Fitting a minibinder to an Aha1-like domain

A protein surface that mixes hydrophobic side chains with acidic ones poses a chemical problem: a binder must cover the nonpolar groups without stripping water from charges that it cannot pair. The site considered here was such a surface, with aromatic, aliphatic and acidic residues on its strands, and glycines, alanines and more carboxylates on its helices. It belonged to the Activator of Hsp90 ATPase homologue 1/2-like C-terminal domain-containing protein from Acidimicrobiales.

The target sequence was: MTDLAHGTVVVDRHYPHPPTAVFAAYSDIEQRSAWSAPSDAEELVFDSHDFRIGGADEFRCGLKGNLVFAGTTRYEQIVDGSLIVFTETVSMNGDLRAVSLVTWHVEADGDGSKLTITDQVTSFGGPDEIEGHRAGYTGILDQLDRFLSTSR

The starting design, a 72-residue minibinder, was: NEPKYSRPFYSALYLYRKKRDEIARFAEEIGSEELLELIEEAEESGGDPELQVRAYELYVELEKERRRRRRR

Predicted structure:
């Protein structure tokens, strides 16, 4: 039985780094891999990746030692330095949990950048699952801040 | 402080916490000692998120298995 719900999560964050640096943190797979886990308790592994319009990533994530979540990212639009639009599925042990249309929008903001993430979600577990999406973005945005601050 | 977790982890966590009574009833109905023990362990820990998500994972697996058996 599916508990169908739809929702939109919007989060944003200012970074004291130029838009090109913020965008590169995602577009460069070695950089993205360095901050993609929200804490030392978790791990995210890319089994394959292809950052281009029409490309796809396959990833697994979860607690270290037990990566029960998996996902596929498919890139629909990329504007270098500015915009990434993709669809993303997330499964738990093969059971589809959510399908998202996600936008990462990077804009100049003074001498730094504003990153806005918009996640338009269809959930098969109900509205509390969508609240999990909101909670998770905070950790990722914090890790990105740490990464940018240490990588210069 | 609690470690920060990924989006799908928090989703599973919040679903467990919302449906905890339903999950416990399901575990009793099918006689799953493993799920009942995991639910009890999570409660005894004061709601350890990692145990709760582990319980939710097992619940989903067992519910799917029961649905397959009923359809066959």
């Amino acid at each position: 039985m599916t508990d169908l719900a739809h929702g939109t999560v919007v989060v944003d964050r200012h970074y004291p780094h130029p838009p090109t640096a913020v965008f590169a943190a995602y577009s460069d797979i070695e950089q993205r891999s360095a901050w993609s886990a929200p804490s030392d308790a978790e791990e995210l592994v890319f089994d394959s990746h292809d950052f281009r319009i029409g490309g796809a990533d396959e990833f697994r994530c979860g607690l270290k030692g037990n990566l029960v979540f998996a996902g596929t990212t498919r890139y629909e639009q990329i504007v270098d330095g500015s915009l990434i639009v993709f669809t993303e599925t997330v499964s738990m042990n093969g059971d589809l949990r959510a399908v998202s249309l996600v936008t990462w929008h990077v804009e100049a903001d003074g001498d730094g950048s504003k990153l806005t993430i918009t996640d338009q979600v269809t959930s098969f577990g109900g509205p509390d699952e969508i609240e999990g999406h909101r909670a998770g973005y905070t950790g990722i945005l914090d890790q990105l801040d740490r990464f940018l601050s240490t990588s210069r | 402080n609690e470690p920060k977790y990924s989006r799908p982890f928090y989703s599973a966590l919040y679903l467990y916490r919302k449906k905890r009574d339903e999950i416990a009833r399901f575990a009793e109905e099918i006689g799953s000692e493993e799920l009942l023990e995991l639910i009890e362990e999570a409660e005894e820990s004061g709601g350890d998120p990692e145990l709760q998500v582990r319980a939710y994972e097992l619940y989903v697996e067992l519910e799917k298995e029961r649905r397959r058996r009923r359809r066959r």

All structures and binding effects described here were computed, and none was measured.

The binder initially met the target through its N-terminal loop, helix 1 and helix 3. In helix 1, R7 formed a salt bridge with target E88, P8 and F9 faced hydrophobic strand residues, and Y10 and Y14 lay along a target helix. Each trial was made from the running best and compared with it.

Trial 1, S6Y/V60M/R67F, was predicted to be severely damaging. In the binder's loop, S6 had hydrogen bonded to target E42 through both backbone and side chain, while in helix 3, V60 had rested on target M92 and R67 had only grazed the target. The variant could not be placed reliably. Tyrosine may have been too bulky for the serine's position, but its effect was not isolated.

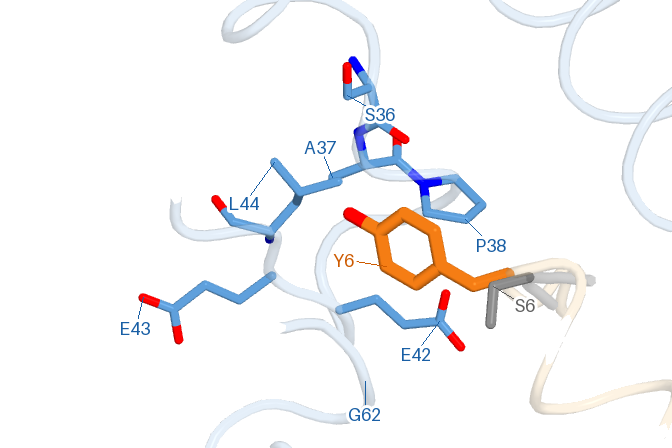
S6Y is shown near target P38 and E42, with the old side chain gray, the new one orange and target residues blue. Throughout, dashed lines are the polar contacts of just the one model drawn; only those that persist from model to model count as bonds in the text.

Trial 2, S6N/R7E/E50V/K64R, came out behind in the prediction. Binder E7 put a negative charge beside target E88, where arginine had formed a salt bridge, and binder N6 kept only the backbone hydrogen bond to target E42. The pose shifted, with binder V50 meeting target A41 instead of L63, and binder R64 lacking the lysine's salt bridge to target D95. Repulsion at position 7 was a plausible cause among several.

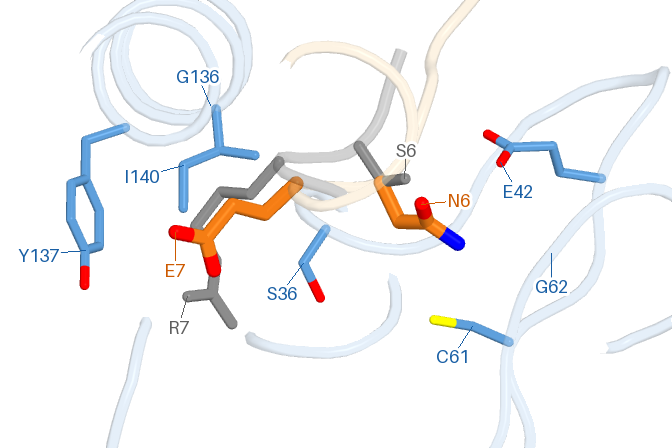
R7E and S6N are shown near target E42, C61 and Y137, with the old binder laid onto the new pose.

In trial 3, Y10W, the modelled interaction got stronger. The tyrosine in binder helix 1 had lain over target G132, A135 and G136. Tryptophan reached farther along that helix, covering G139 and hydrogen bonding to Q143. Glycine leaves room for a flat ring to approach a helix closely, and the indole NH can donate a hydrogen bond, which may explain the gain. The pose also shifted, giving binder K4 new hydrogen bonds to the target backbone at A34 and S39. Y10W was carried forward.

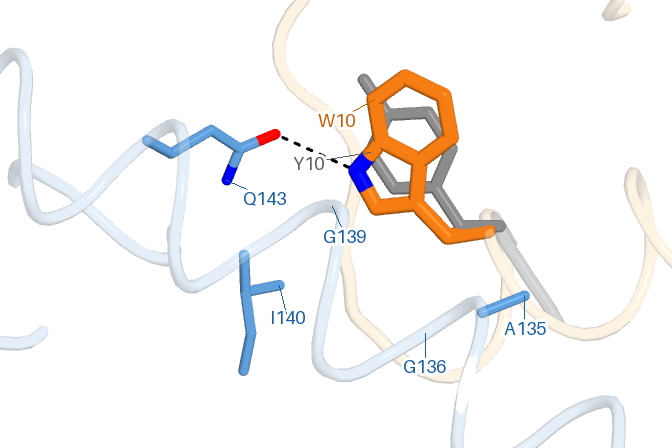
Y10W is shown near target G136, G139 and Q143, with the old binder laid onto the new pose.

Trial 4, P8G/K18M/E50D/R67K, fell far behind in the prediction and gave no dependable binding arrangement. Binder P8 had sat against target C61, F69 and V90, and binder K18 had paired with target D128 and E131. Glycine offered little to cover the first patch and methionine had no charge for the second. These changes probably mattered more than the conservative pair in helix 3.

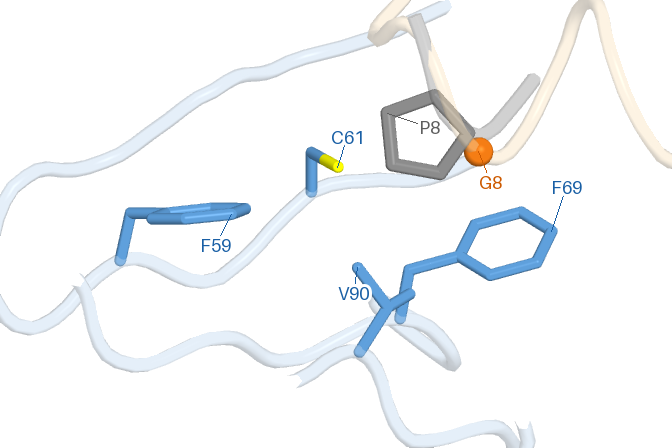
P8G is shown near target C61, F69 and V90, with the variant laid onto the earlier pose.

With F9Y/K19L/E50D in trial 5, the modelled interaction got much weaker. Binder F9 had contacted target E42 and L63, binder E50 had also met L63, and binder K19 had only brushed target D128. An added hydroxyl or a shorter acid might have disturbed the fit around L63, but the variant's position was too uncertain to show why it lost so much.

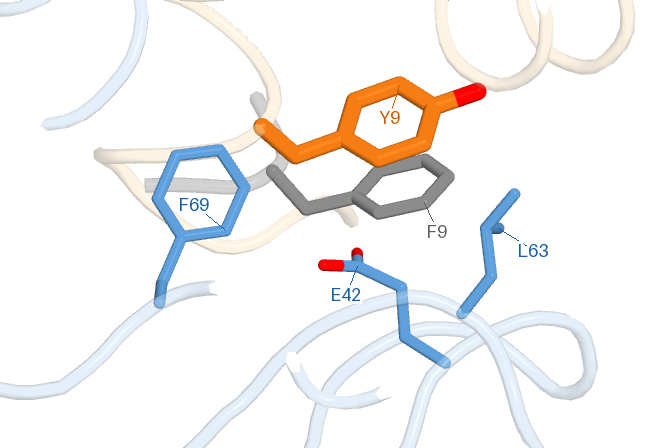
F9Y is shown near target E42, L63 and F69.

Trial 6, S6D/R7E/L15Q/R67N, was predicted to be highly damaging. No trustworthy pose emerged, but the old contacts suggested a reason. Binder S6 and R7 had bonded to target E42 and E88, respectively, so both new acids would have faced carboxylates. The contact of binder L15 with target D128 and the salt bridge from binder R67 to target D3 were also at stake.

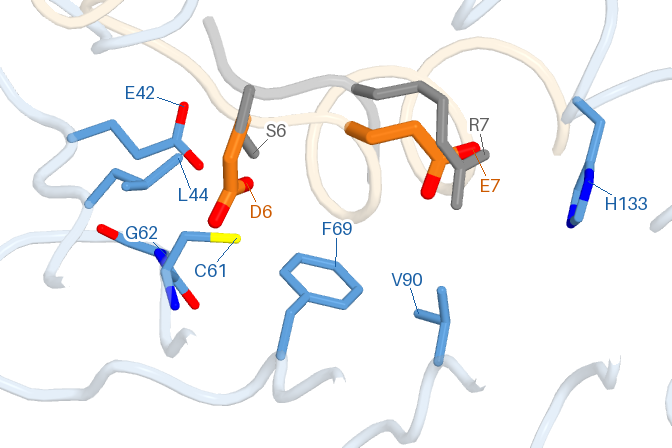
R7E and S6D are shown near target E42, C61 and H133, with the variant laid onto the earlier pose.

Trial 7, K4N/P8F/E57Y, came out ahead in the prediction. Binder F8 kept the proline's contacts with target C61, F69 and V90 and also reached F59. In helix 3, Y57 retained the glutamate's contacts with target V68 and M92, added L63 and F69, and hydrogen bonded to the L63 backbone. Binder N4 stayed against target Q143 but lost the lysine's hydrogen bonds. Fuller coverage of the hydrophobic strands by the two rings seemed the likeliest benefit, although neither was tested alone. All three substitutions entered the running best.

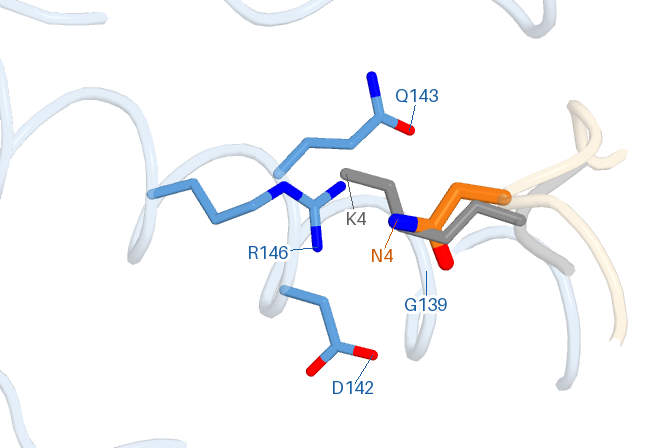
K4N is shown near target D142, Q143 and R146, with the old binder laid onto the new pose.

Trial 8, K19R/E37S/R72Q, was predicted to be tolerated, with no clear change. These binder positions, in helix 1, helix 2 and the C-terminal tail, had no persistent contact with the target before or after substitution. The running best was retained.

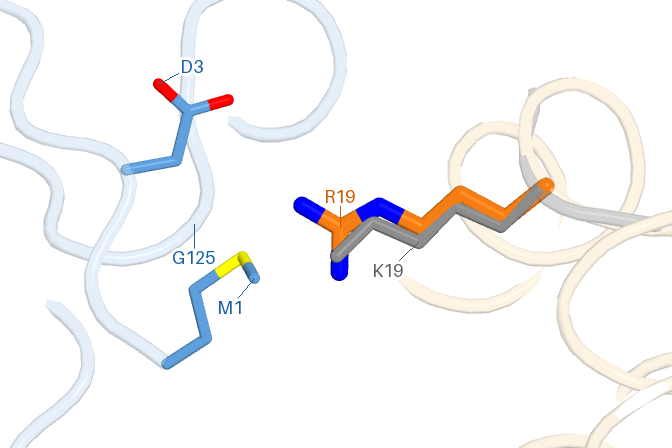
K19R is shown with target M1, D3 and G125.

In trial 9, Y57F/E61R/R67E, the modelled interaction became far weaker. Without its hydroxyl, binder residue 57 lost the hydrogen bond to the target L63 backbone. The binder adopted a different pose, in which the ring still met target V68 and M92 but had left L63 and F69. The hydroxyl may have helped to locate the ring, though the charge reversals at peripheral binder positions 61 and 67 could also have contributed.

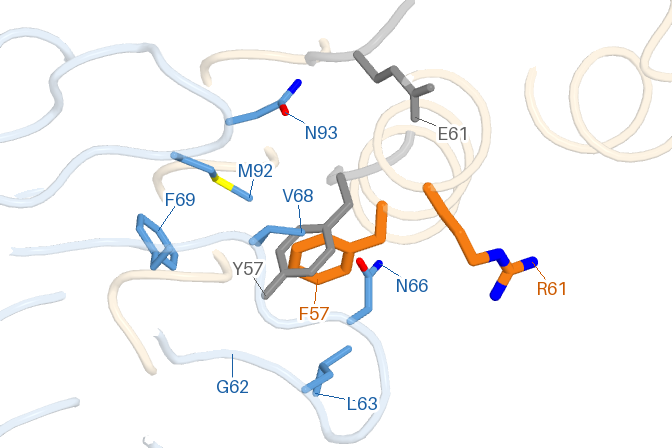
Y57F and E61R are shown near target L63, N66, V68 and M92.

Trial 10, E2R, came out about level in the prediction and was not kept. The glutamate in the binder's loop had no lasting partner, and arginine only skimmed target G139. Even a charge reversal apparently mattered little at so loosely engaged a position.

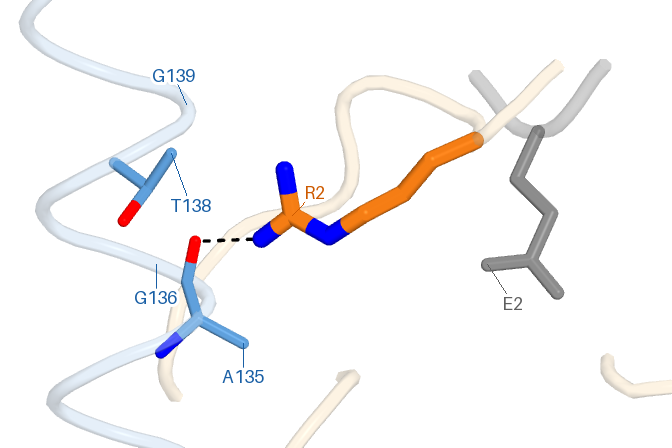
E2R is shown near target T138 and G139.

Trial 11, W10L/V53E/Y57E, was predicted to be strongly damaging. Binder L10 touched target G132 and A135, as W10 did in the running best at this stage. The larger changes were in helix 3, where E53 lost the valine's contact with target L63, and E57 lost target L63 and F69 along with the backbone hydrogen bond. Carboxylates are costly to remove from water and probably suited this nonpolar patch poorly.

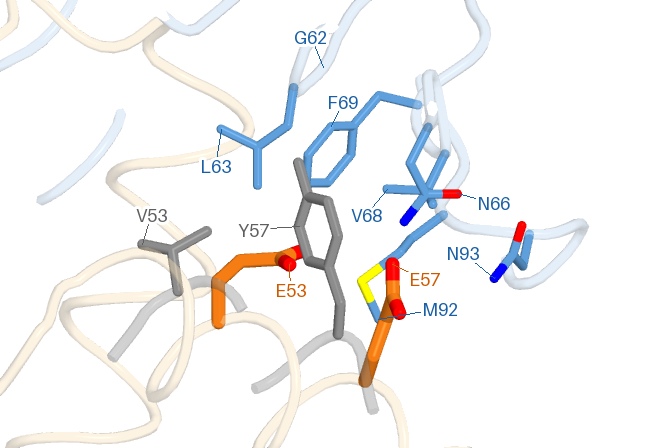
Y57E and V53E are shown near target L63, V68, F69 and M92.

Y5Q, in trial 12, left the modelled interaction essentially unchanged. This binder loop residue exchanged a contact with target S39 for a hydrogen bond from its backbone to target Q143. The loop gained contacts with target P38 and D40, while binder F9 lost target L63. The changes appeared to balance, and the running best kept Y5.

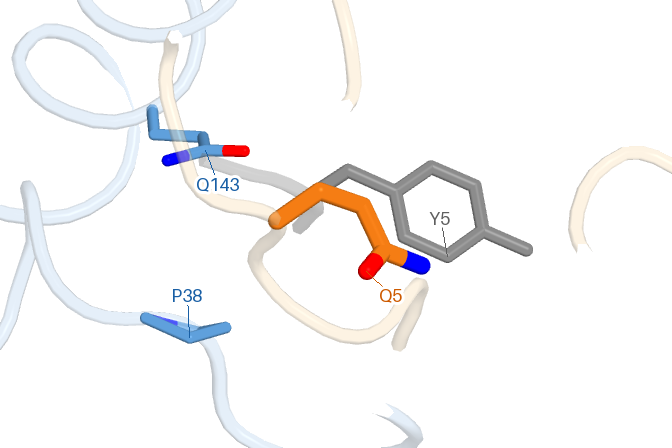
Y5Q is shown near target P38 and Q143, with the old binder laid onto the new pose.

Trial 13, Y14H/E50D/V53I/Y57H, came out behind in the prediction. Binder H57 still touched target F69 and M92 but neither reached V68 nor bonded to the L63 backbone. Binder I53 lost target L63, binder H14 lost target G132, and binder D50 scarcely reached target A41. The smaller, more polar histidines probably covered the surface less well than the tyrosines had.

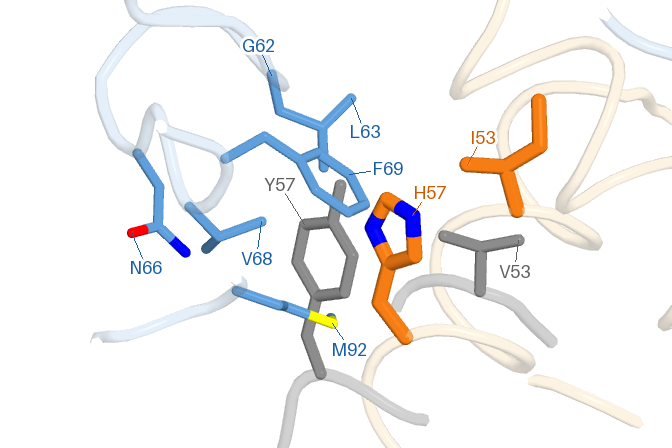
Y57H and V53I are shown near target L63, V68, F69 and M92.

In trial 14, N4D/F8A/L15M/Y56W, the modelled interaction got weaker. Binder D4 gained a salt bridge to target R146, and binder M15 kept the leucine's partners. However, binder A8 retained only F69 from the target's hydrophobic cluster, and binder W56 lost the tyrosine's contact with target M92 and its hydrogen bond to target R97. The new polar interactions apparently could not repay these losses.

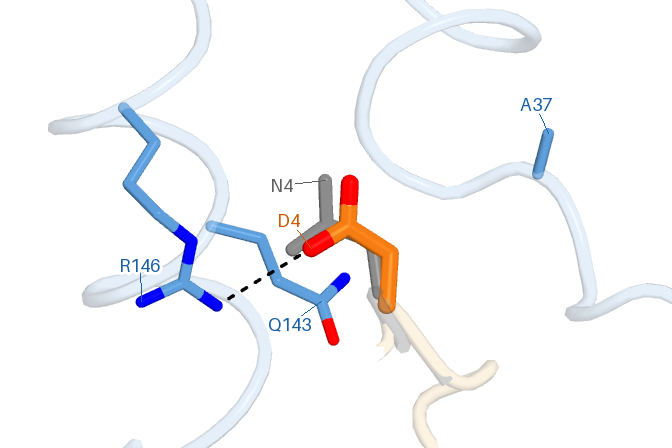
N4D is shown near target A37, Q143 and R146, with the old binder laid onto the new pose.

Trial 15, A12Q/K19R/I23V/R72Q, was predicted to be advantageous. Two previously unengaged positions in binder helix 1 joined the interface: Q12 reached target F69, and R19 formed a salt bridge with target D128. Binder V23 and Q72 had no regular target partner, and binder Y57 lost target M92. Because K19R and R72Q had brought no gain alongside E37S in trial 8, the benefit may have depended on the longer side chain at 12, or on a context that let R19 reach its partner. All four substitutions were carried forward.

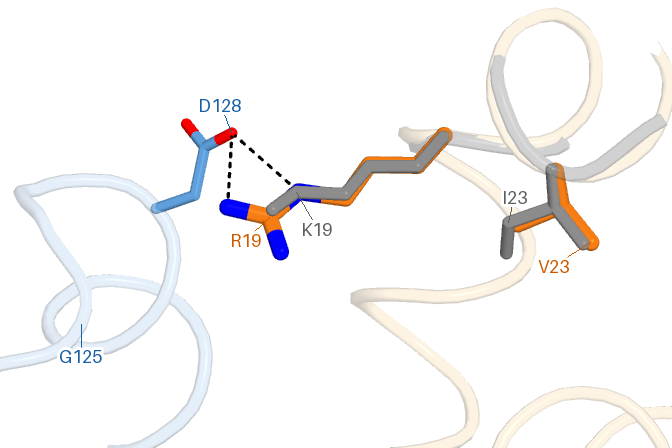
K19R and I23V are shown with target G125 and D128, with the old binder laid onto the new pose.

Trial 16, R7N/Y14S/Y57D, came out far behind in the prediction. Binder N7 hydrogen bonded to target H133 but could not replace the salt bridge to E88. Binder S14 gave up the tyrosine's hold on target E131, G132 and A135, and binder D57 touched only target M92. The pose shifted and binder N4 lost its hydrogen bonds, suggesting that shortening these side chains also unsettled the loop.

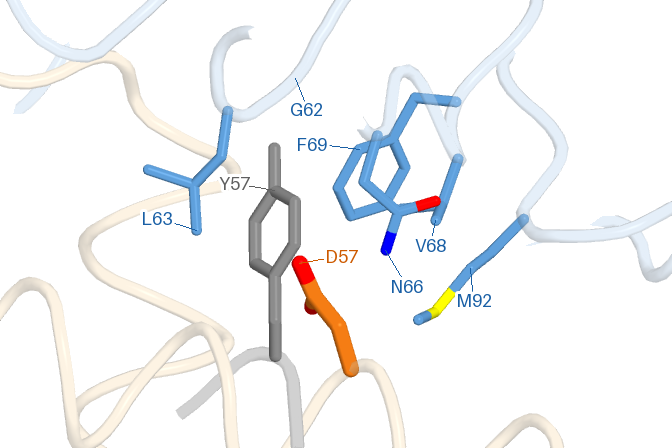
Y57D is shown near target L63, V68, F69 and M92.

Trial 17, F9R/Q12V/Y14F/K18E, was predicted to be very damaging, and the binder's placement was unresolved. Binder F9 had lain against target E42 and L63, and binder K18 against target D128. A charge beside the leucine and an acid beside the aspartate were both plausible liabilities. Their effects could not be separated from shortening binder residue 12 or removing the hydroxyl at 14.

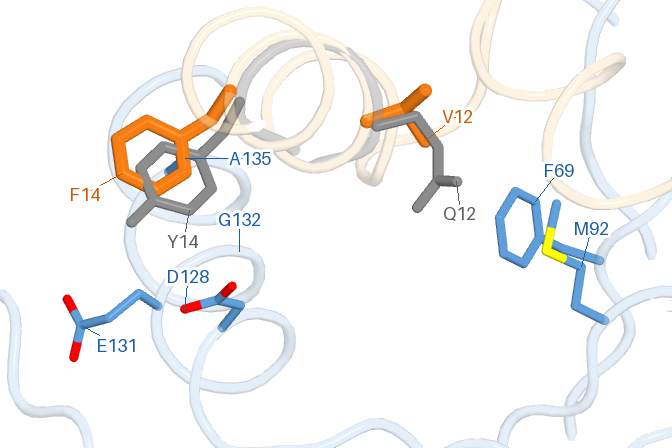
Y14F and Q12V are shown near target F69, E131 and A135, with the variant laid onto the earlier pose.

With N4R/F8I/Y57F in trial 18, the modelled interaction weakened. Binder R4 spread over more of the target and added hydrogen bonds to A37 and S39, though it lost the one to R146. Meanwhile, binder I8 fell short of target F59, binder F57 lacked the hydrogen bond to target L63, and binder V53 lost L63 as well. A more extensive loop contact seemed not to make up for a poorer fit on the strands.

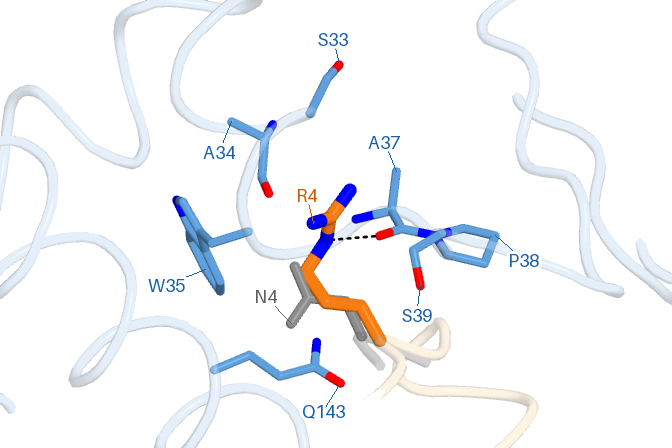
N4R is shown near target A34, W35, A37, S39 and Q143.

Trial 19, R7G/R19N/Y57E, fell far behind in the prediction. The binder lost its salt bridges to target E88 and D128, while its E57 met only target V68 and M92. Hydrogen bonds from binder N4 to target A34 and from binder W10 to target Q143 also disappeared. Removing positive charges and adding a negative one probably compounded the loss of the ring on this acidic surface.

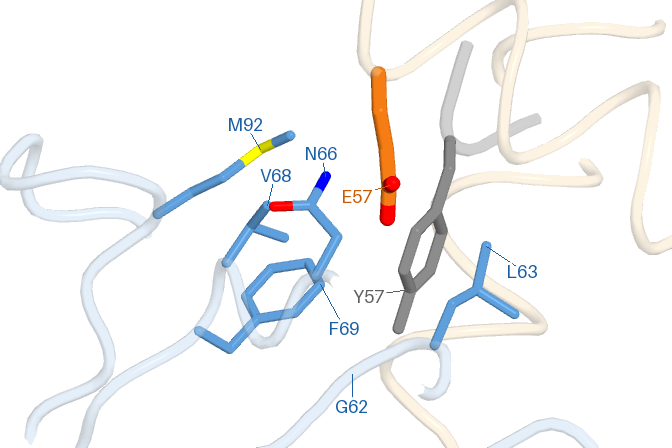
Y57E is shown near target G62, L63, V68 and F69.

The best design overall came from trial 15. It carried K4N/P8F/Y10W/A12Q/K19R/I23V/E57Y/R72Q, had a confidently modelled interface, and stood far ahead of the start in the prediction.

Its sequence was: NEPNYSRFFWSQLYLYRKRRDEVARFAEEIGSEELLELIEEAEESGGDPELQVRAYYLYVELEKERRRRRRQ

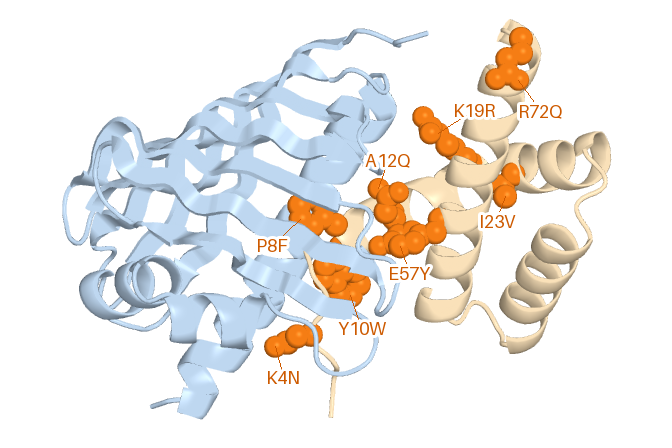
The final complex is shown with the target pale blue, the binder pale orange and the side chains that differ from the start as orange spheres.

The predictions favored a binder that covered the target's hydrophobic strands with aromatic side chains. Phenylalanine at binder position 8 reached target F59, C61, F69 and V90, and another at 9 met target L63. Tyrosine at binder position 57 combined nonpolar contact with a hydrogen bond to the target L63 backbone, and every variant that replaced it fell behind, though always with other substitutions present. Along the target helix, the favored design had tyrosine at binder position 14 and tryptophan at 10, the only gain traced to a single substitution.

Around these rings, the predictions favored partners for the target's acids: binder R7 for target E88, a small hydrogen-bonding S6 for target E42, R19 and K18 near target D128, and K64 for target D95. Binder positions 2 and 5 tolerated the changes tried. Mostly on the evidence of combined substitutions, the features to avoid were acids at binder positions 6, 7 and 18, charges facing the hydrophobic patch at 9, 53 and 57, and smaller replacements for the rings at 8, 14 and 57.